# Minibinder design against a Wphvirus helix-turn-helix protein

The target was a helix-turn-helix DNA binding domain protein from Wphvirus.

Target sequence: MKVERLEVYAMLALAKRVKSSMDVSKKHNWNCTVTKYSSVEVKDAYRYTGDEFKSISQFYAICYKLRDKGLIFLTVGNRYNKSWMSFRHEGIAIMKQYKNSSCN

Starting binder: MSMKNFKILQKIMEKVEKKFDSESQVIIKNDGGQDSIIINVLVPKKNMKKIKKHMRKVAKKIKKKLKAKSVGVSFEIEN

The two are predicted to dock like this:
């Protein structure tokens, strides 16, 4: 599957946010498994992007593309509910190819 | 949620996914010091009726084992 550059950066941000929400007391092992069951708020994952994205709207657009490719789950909220994202199985498989992030 | 409890949840959901050829999103919210869990299931049409019945039991098991405030389940058909 072909994954665009911004899509990789969005998945890296998701991976970083997932890792930060896990038990951080595990200092002896830097290898952590990115798990598809760790959902995070889209807004929180956006905080883990660098300068690759011009706006949260651009980040959302990329998240929709990732969902359409079957790489993430995306639950878009409304004025009462937050938006949530998490890896799908295929998304995790692609992320294992990128071992320079906080998750591996 | 603790890593121990998260791994329990993961193992339960992995079994469901294998049995019904489904994939799930799990959302965990802190609700007043307790967890509220939302499970969004993507499942083939042929397995929809079976997984709905099975998930009633699974949701109760998750709530009890993880001492969750609530467990909600929703379903969407995958082509």
């Amino acid at each position: 599957m072909k994954v665009e550059r911004l899509e990789v950066y969005a998945m890296l941000a998701l991976a970083k946010r997932v890792k930060s929400s896990m038990d951080v007391s595990k200092k002896h092992n830097w290898n952590c498994t990115v798990t598809k069951y760790s959902s995070v708020e889209v807004k929180d994952a956006y905080r883990y992007t660098g300068d690759e994205f011009k706006s949260i709207s651009q980040f959302y657009a990329i998240c929709y593309k990732l969902r359409d490719k079957g790489l993430i789950f995306l639950t878009v909220g409304n004025r009462y509910n937050k938006s949530w994202m998490s890896f799908r199985h295929e998304g995790i498989a692609i992320m294992k190819q990128y071992k320079n992030s906080s998750c591996n | 949620m603790s890593m121990k409890n998260f791994k329990i949840l993961q193992k339960i959901m992995e079994k469901v996914e294998k049995k019904f050829d489904s994939e799930s999103q799990v959302i965990i919210k802190n609700d007043g010091g307790q967890d509220s869990i939302i499970i969004n299931v993507l499942v083939p049409k042929k397995n929809m009726k079976k997984i709905k019945k099975h998930m009633r039991k699974v949701a109760k098991k998750i709530k009890k084992k993880l001492k969750a405030k609530s467990v909600g389940v929703s379903f969407e058909i995958e082509n």

All structures and outcomes described here were computed, not measured.

## Trial 1: E14Y

E14Y was predicted to reduce affinity greatly relative to the starting design, the first baseline. Glu14, in the binder's first helix, had rested against target Tyr37, and with tyrosine the binder could not be placed reliably. A bulky ring may fit poorly beside that target side chain.

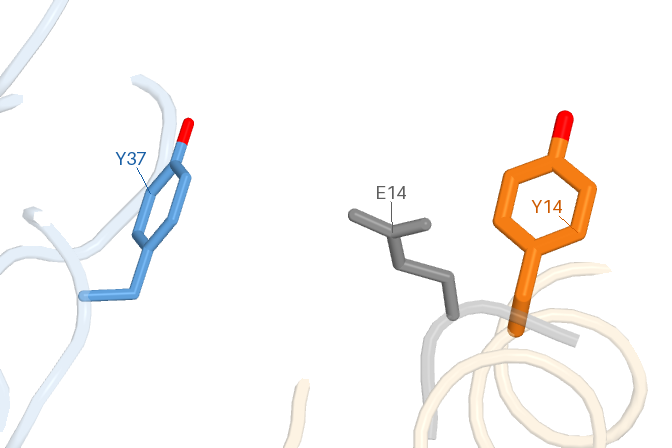
E14Y beside target Tyr37, with the old side chain gray, the new one orange and the target blue. Throughout, dashed lines are the polar contacts of just the one model drawn; the text goes by what most predictions agree on, which may be fewer bonds.

## Trial 2: M13T

Once M13T was in the sequence, predicted affinity was far lower. Binder Met13, on the same helix, had also leaned on target Tyr37, and the variant had no dependable binding mode. Threonine is short, branched and poor at forming helices, so it probably could not replace methionine's flexible hydrophobic reach.

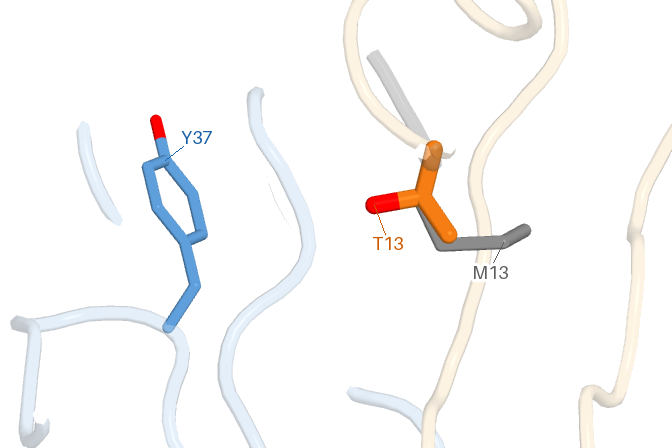
M13T beside target Tyr37.

## Trial 3: E17Q

With E17Q, modelled binding weakened sharply. Glu17 in the binder's first helix had formed a salt bridge with target Lys36 and both touched and hydrogen-bonded to target Tyr37. Glutamine keeps the shape but loses the charge, and the complex became uncertain, suggesting that the carboxylate mattered.

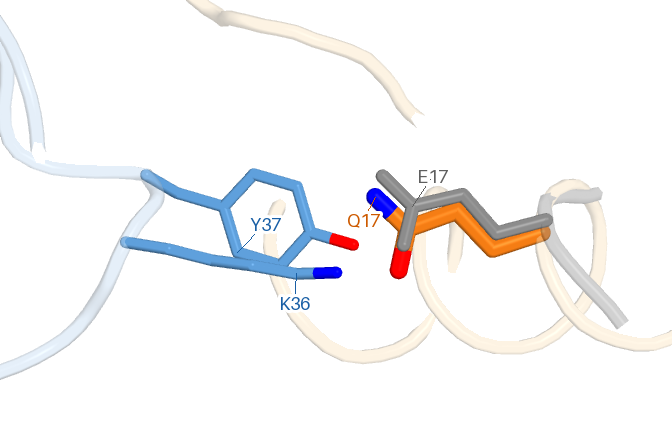
E17Q overlaid on the baseline pose, with target Lys36 and Tyr37.

## Trial 4: M3L/E14F

Predicted binding after M3L/E14F was greatly reduced, with no convincing complex. In the binder's first helix, Met3 had made no lasting contact, while Glu14 had met target Tyr37. The result echoed the aromatic substitution in trial 1, although neither change was isolated here.

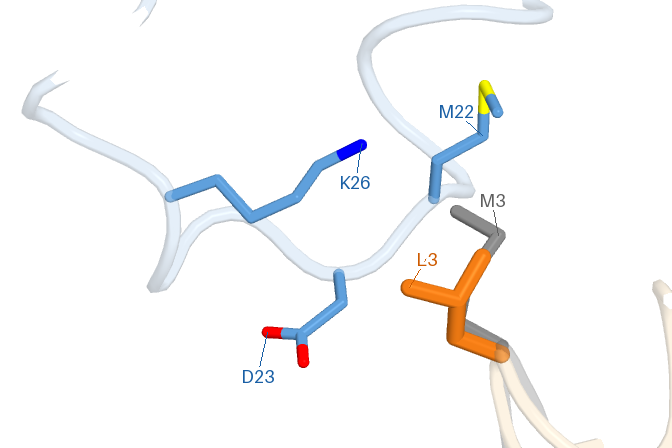
M3L overlaid on the baseline pose, with target Met22, Asp23 and Lys26.

## Trial 5: S24K

Variant S24K behaved as a severely compromised binder in the prediction. Ser24, on the binder's first strand, had only grazed target Tyr37 and Phe73, yet replacing it left the docking uncertain. There may be little room for a larger side chain near those rings.

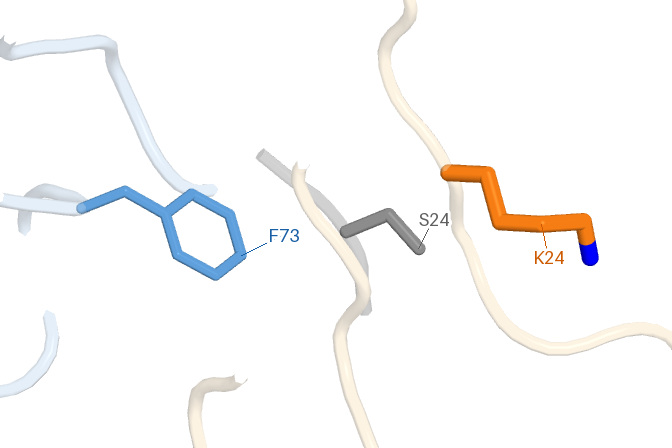
S24K beside target Phe73.

## Trial 6: E17D

E17D was computed to be an affinity-enhancing change, and the variant became the baseline. The shorter binder Asp17 kept the hydrogen bond to target Tyr37 but gave up packing against it, along with the salt bridge to target Lys36. Elsewhere, binder Phe6 gained contact with target Met22, and binder Met13 gained a backbone hydrogen bond with target Tyr37. Taken with E17Q, this suggested that a carboxylate bonded to the tyrosine mattered more than the salt bridge.

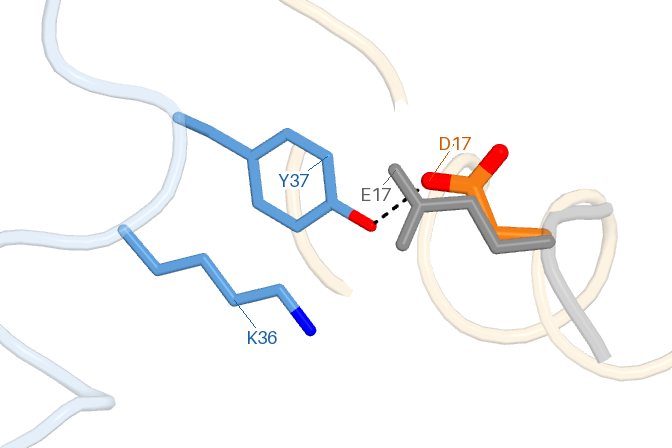
E17D beside target Lys36 and Tyr37.

## Trial 7: Q10M

Once Q10M was added, expected affinity was far lower. Gln10, in the binder's first helix, had lain against target Tyr37, and the variant lacked a reliable placement. Methionine trades a polar amide for a hydrophobic chain of similar length, and the old contact did not explain why this baseline failed to tolerate it.

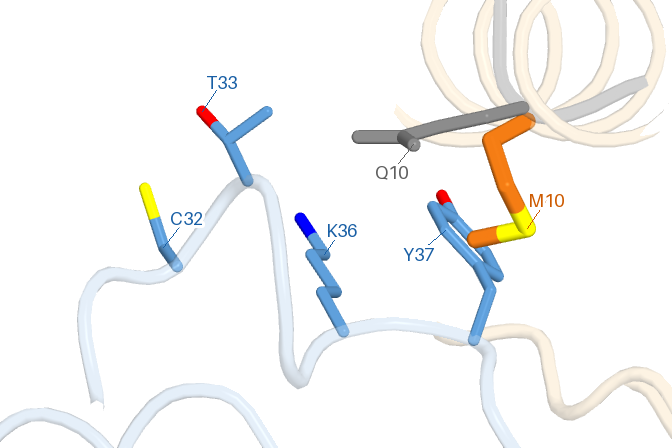
Q10M overlaid on the baseline pose, with target Cys32, Thr33, Lys36 and Tyr37.

## Trial 8: F6R

With F6R, predicted binding improved, and the substitution joined E17D in the baseline. Phe6, in the binder's first helix, had packed against target Met22, Tyr37 and Ser38, whereas arginine merely brushed Ser38. Meanwhile Ile27, on the binder's first strand, gained contact with target Thr75. The thinner local packing did not explain the gain, though the binder may have settled slightly differently.

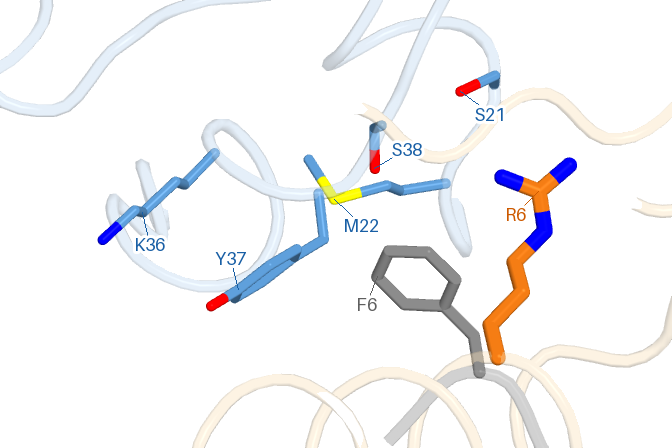
F6R with target Ser21, Met22, Lys36, Tyr37 and Ser38.

## Trial 9: S24I

Computed binding after S24I was much reduced. Binder Ser24's light contact with target Tyr37 and Phe73 gave way to an unresolved complex. Hydrophobic isoleucine might suit aromatic neighbors, but it failed as charged lysine had, pointing to size as the likely problem.

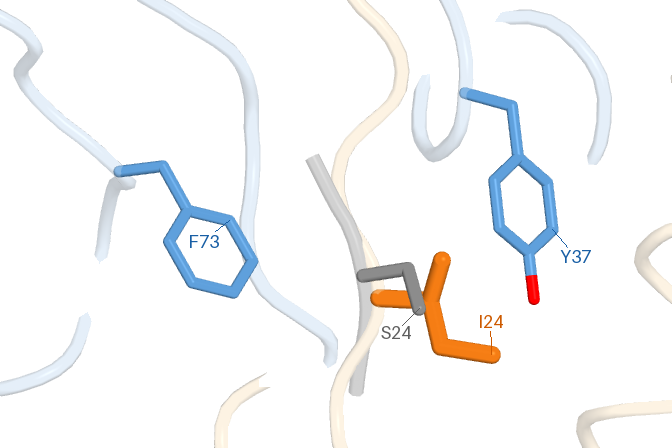
S24I overlaid on the baseline pose, with target Tyr37 and Phe73.

## Trial 10: M3Y

Variant M3Y was predicted to bind about as well as the baseline and was not kept. Binder Met3 had by now come to rest on target Met22, while tyrosine found no steady partner. That methionine pairing therefore seemed dispensable.

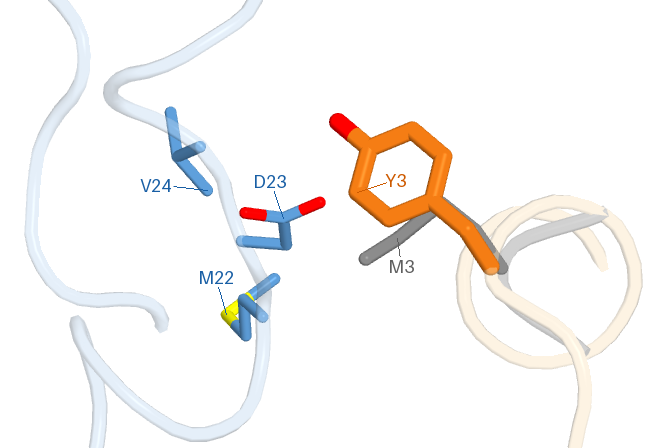
M3Y with target Met22, Asp23 and Val24.

## Trial 11: M3Y/S24I

M3Y/S24I was modelled as a strongly affinity-reducing change. Binder Met3 had contacted target Met22, and binder Ser24 had skimmed target Tyr37 and Phe73, but the variant had no trustworthy pose. Trials 9 and 10 implicated S24I, which the tyrosine did not rescue.

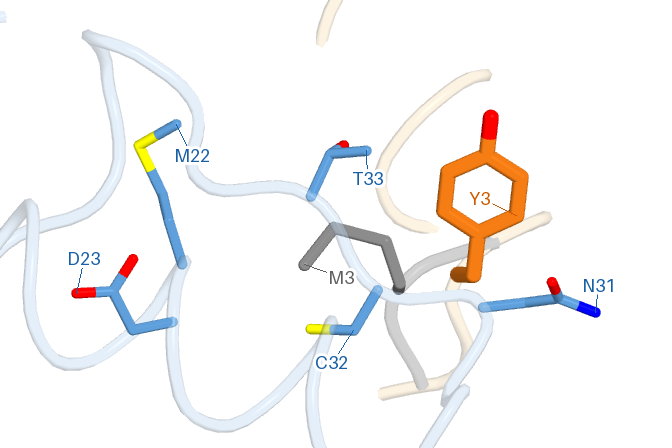
M3Y with target Met22, Asp23, Asn31, Cys32 and Thr33.

## Trial 12: R6H/Q10I

Once R6H/Q10I was in the sequence, predicted affinity fell steeply and the binding mode became unclear. Binder Arg6 had brushed target Ser38, and binder Gln10 had sat against target Tyr37. Histidine loses reach and most of the charge, while isoleucine adds branching near the helix backbone. Either could have been responsible.

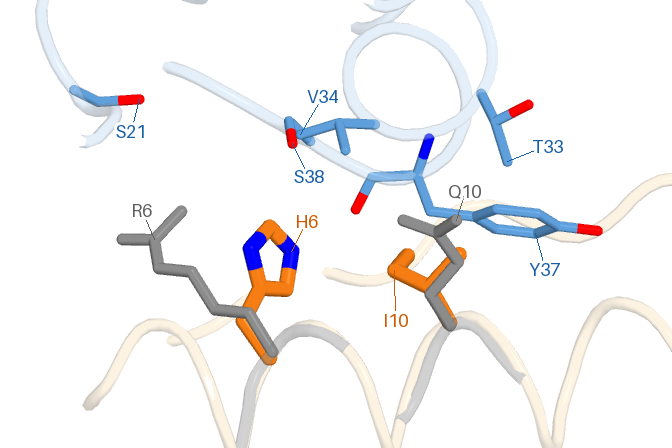
R6H/Q10I overlaid on the baseline pose, with target Ser21, Thr33, Val34, Tyr37 and Ser38.

## Trial 13: E14Y

With E14Y, now on the F6R/E17D baseline, computed binding again weakened greatly. Binder Glu14 had still lain against target Tyr37, and the variant could not be docked with confidence. The intervening substitutions had apparently made the site no more welcoming to a ring.

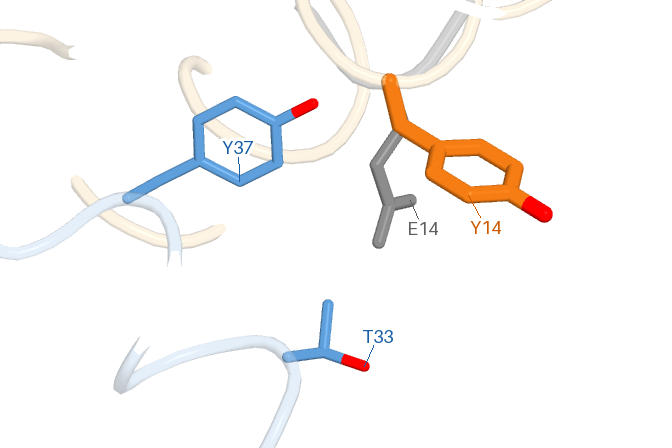
E14Y overlaid on the baseline pose, with target Thr33 and Tyr37.

## Trial 14: E23Q/Q25Y

Predicted binding after E23Q/Q25Y was greatly reduced, leaving no well-defined complex. On the binder's first strand, Glu23 had nestled against target Phe73, Arg88 and His89, with a salt bridge to Arg88 and a hydrogen bond to the His89 backbone. Binder Gln25 had contacted target Phe73 and hydrogen-bonded to target Thr75. Losing the charge, swapping the amide for a large ring, or both may have disrupted this patch.

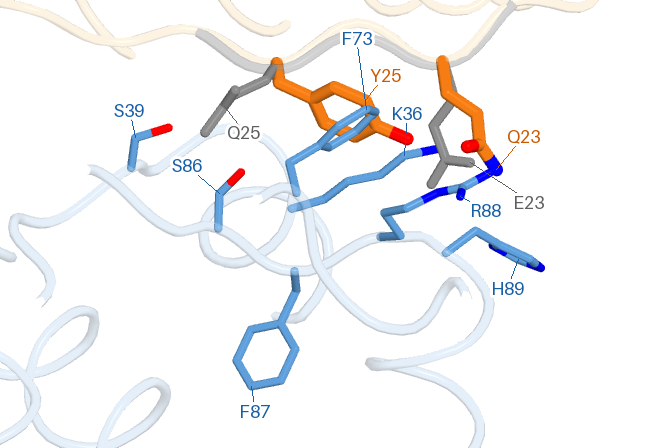
E23Q/Q25Y overlaid on the baseline pose, with target Lys36, Ser39, Phe73, Ser86, Phe87, Arg88 and His89.

## Trial 15: S22A

Variant S22A behaved as a far poorer binder in the prediction. Neither serine nor alanine at this binder loop position touched the target consistently, so contacts did not explain the loss. The hydroxyl might help shape the loop leading into the first strand.

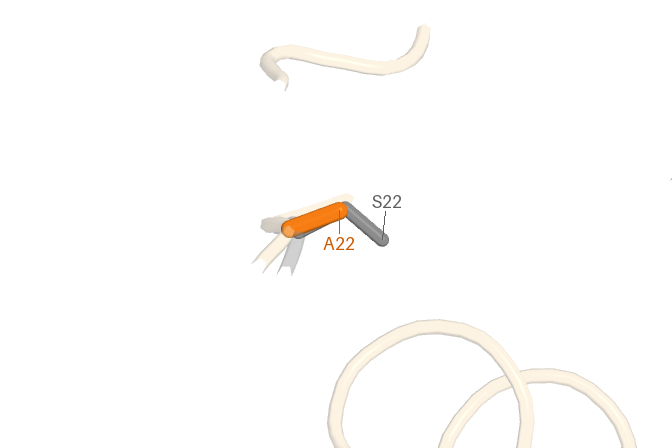
S22A, with no target residue close enough to be drawn.

## Trial 16: K7E/N40D

K7E/N40D was predicted to cut affinity sharply, and the binder's position became uncertain. Lys7, in its first helix, had had no steady target partner, while Asn40, on its second strand, had hydrogen-bonded to target Thr75. Aspartate lacks asparagine's donor group, and both substitutions make the binder more negative, but their effects were not separated.

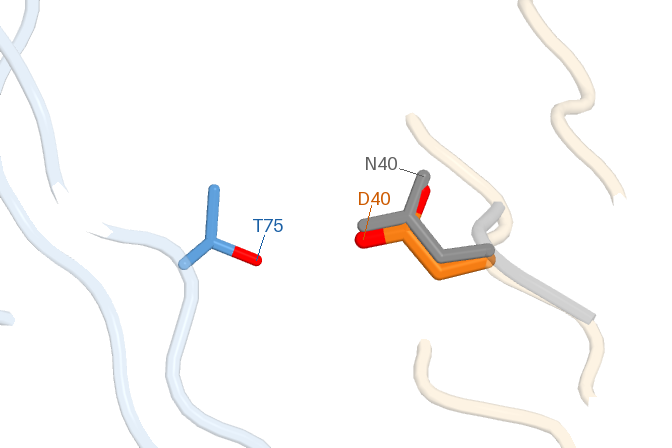
N40D overlaid on the baseline pose, with target Thr75.

## Trial 17: R6M

Once R6M was in place, modelled affinity was far lower. Binder Met6 only grazed target Ser38, just as arginine had, so the contacts offered no explanation. Arginine's charge or hydrogen-bonding ability may suit this spot better than a hydrophobic group, consistent with its earlier advantage over phenylalanine.

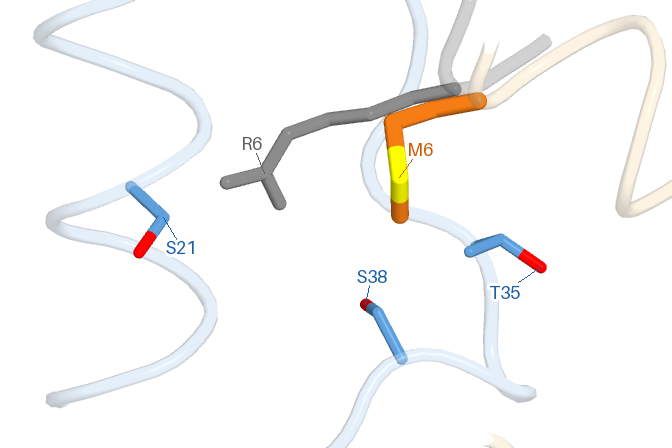
R6M with target Ser21, Thr35 and Ser38.

## Trial 18: M3Y/Q10M

With M3Y/Q10M, predicted binding improved, and both substitutions entered the baseline. Binder Tyr3 lost methionine's contact with target Met22. Binder Met10 kept glutamine's contact with target Tyr37 and also reached target Val34, plausibly extending the hydrophobic packing. Yet M3Y alone had been neutral, and Q10M had been very harmful when the binder carried Met3 and Phe6. The benefit thus appeared to depend on context, whether binder Tyr3, Arg6 or both.

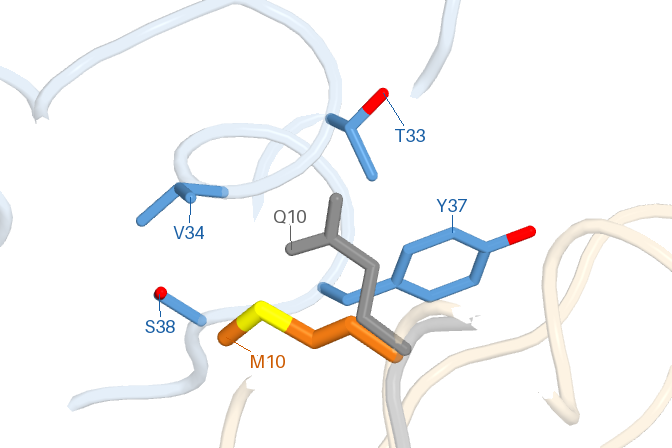
Q10M with target Thr33, Val34, Tyr37 and Ser38.

## Final design

The best design carried M3Y/F6R/Q10M/E17D. It was predicted to bind far better than the start, with a confidently modelled interface.

Final binder: MSYKNRKILMKIMEKVDKKFDSESQVIIKNDGGQDSIIINVLVPKKNMKKIKKHMRKVAKKIKKKLKAKSVGVSFEIEN

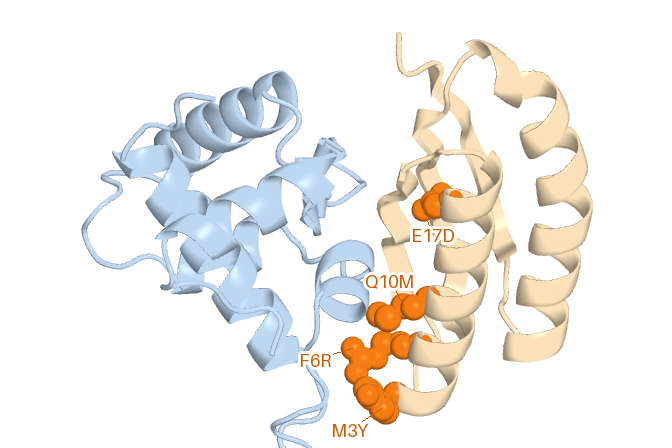
The final complex, with the target pale blue, the binder pale orange and side chains that differ from the start as orange spheres.

## What this target wants from a binder

The predictions favored a helix and a strand gathered around target Tyr37. Hydrophobic binder Met10, Met13 and Val26 lay against it, although Met10 was favorable only alongside Tyr3 and Arg6. Binder Met13 added a backbone hydrogen bond to the same tyrosine, and a short carboxylate at position 17 bonded to it as well. Long polar side chains suited binder positions 6 and 14: in the final model, Arg6 hydrogen-bonded to the backbone of target Ser21, and Glu14 to target Thr33.

Along the strands, the favored designs kept acidic binder Glu23 opposite target Arg88, and the amides of binder Gln25 and Asn40 at target Thr75. Binder Val26 made a backbone hydrogen bond with target Ser39, binder Ile27 and Lys29 covered target Trp84, and binder Leu42 met target Phe73, though these last positions were never varied.

In the binder, the predictions disfavored aromatic rings at position 14, threonine at 13, a neutral amide at 17, larger replacements for Ser24, alanine at 22 and hydrophobic residues at 6. Changes at 23, 25 and 40 also fared badly, but were tested only in double substitutions.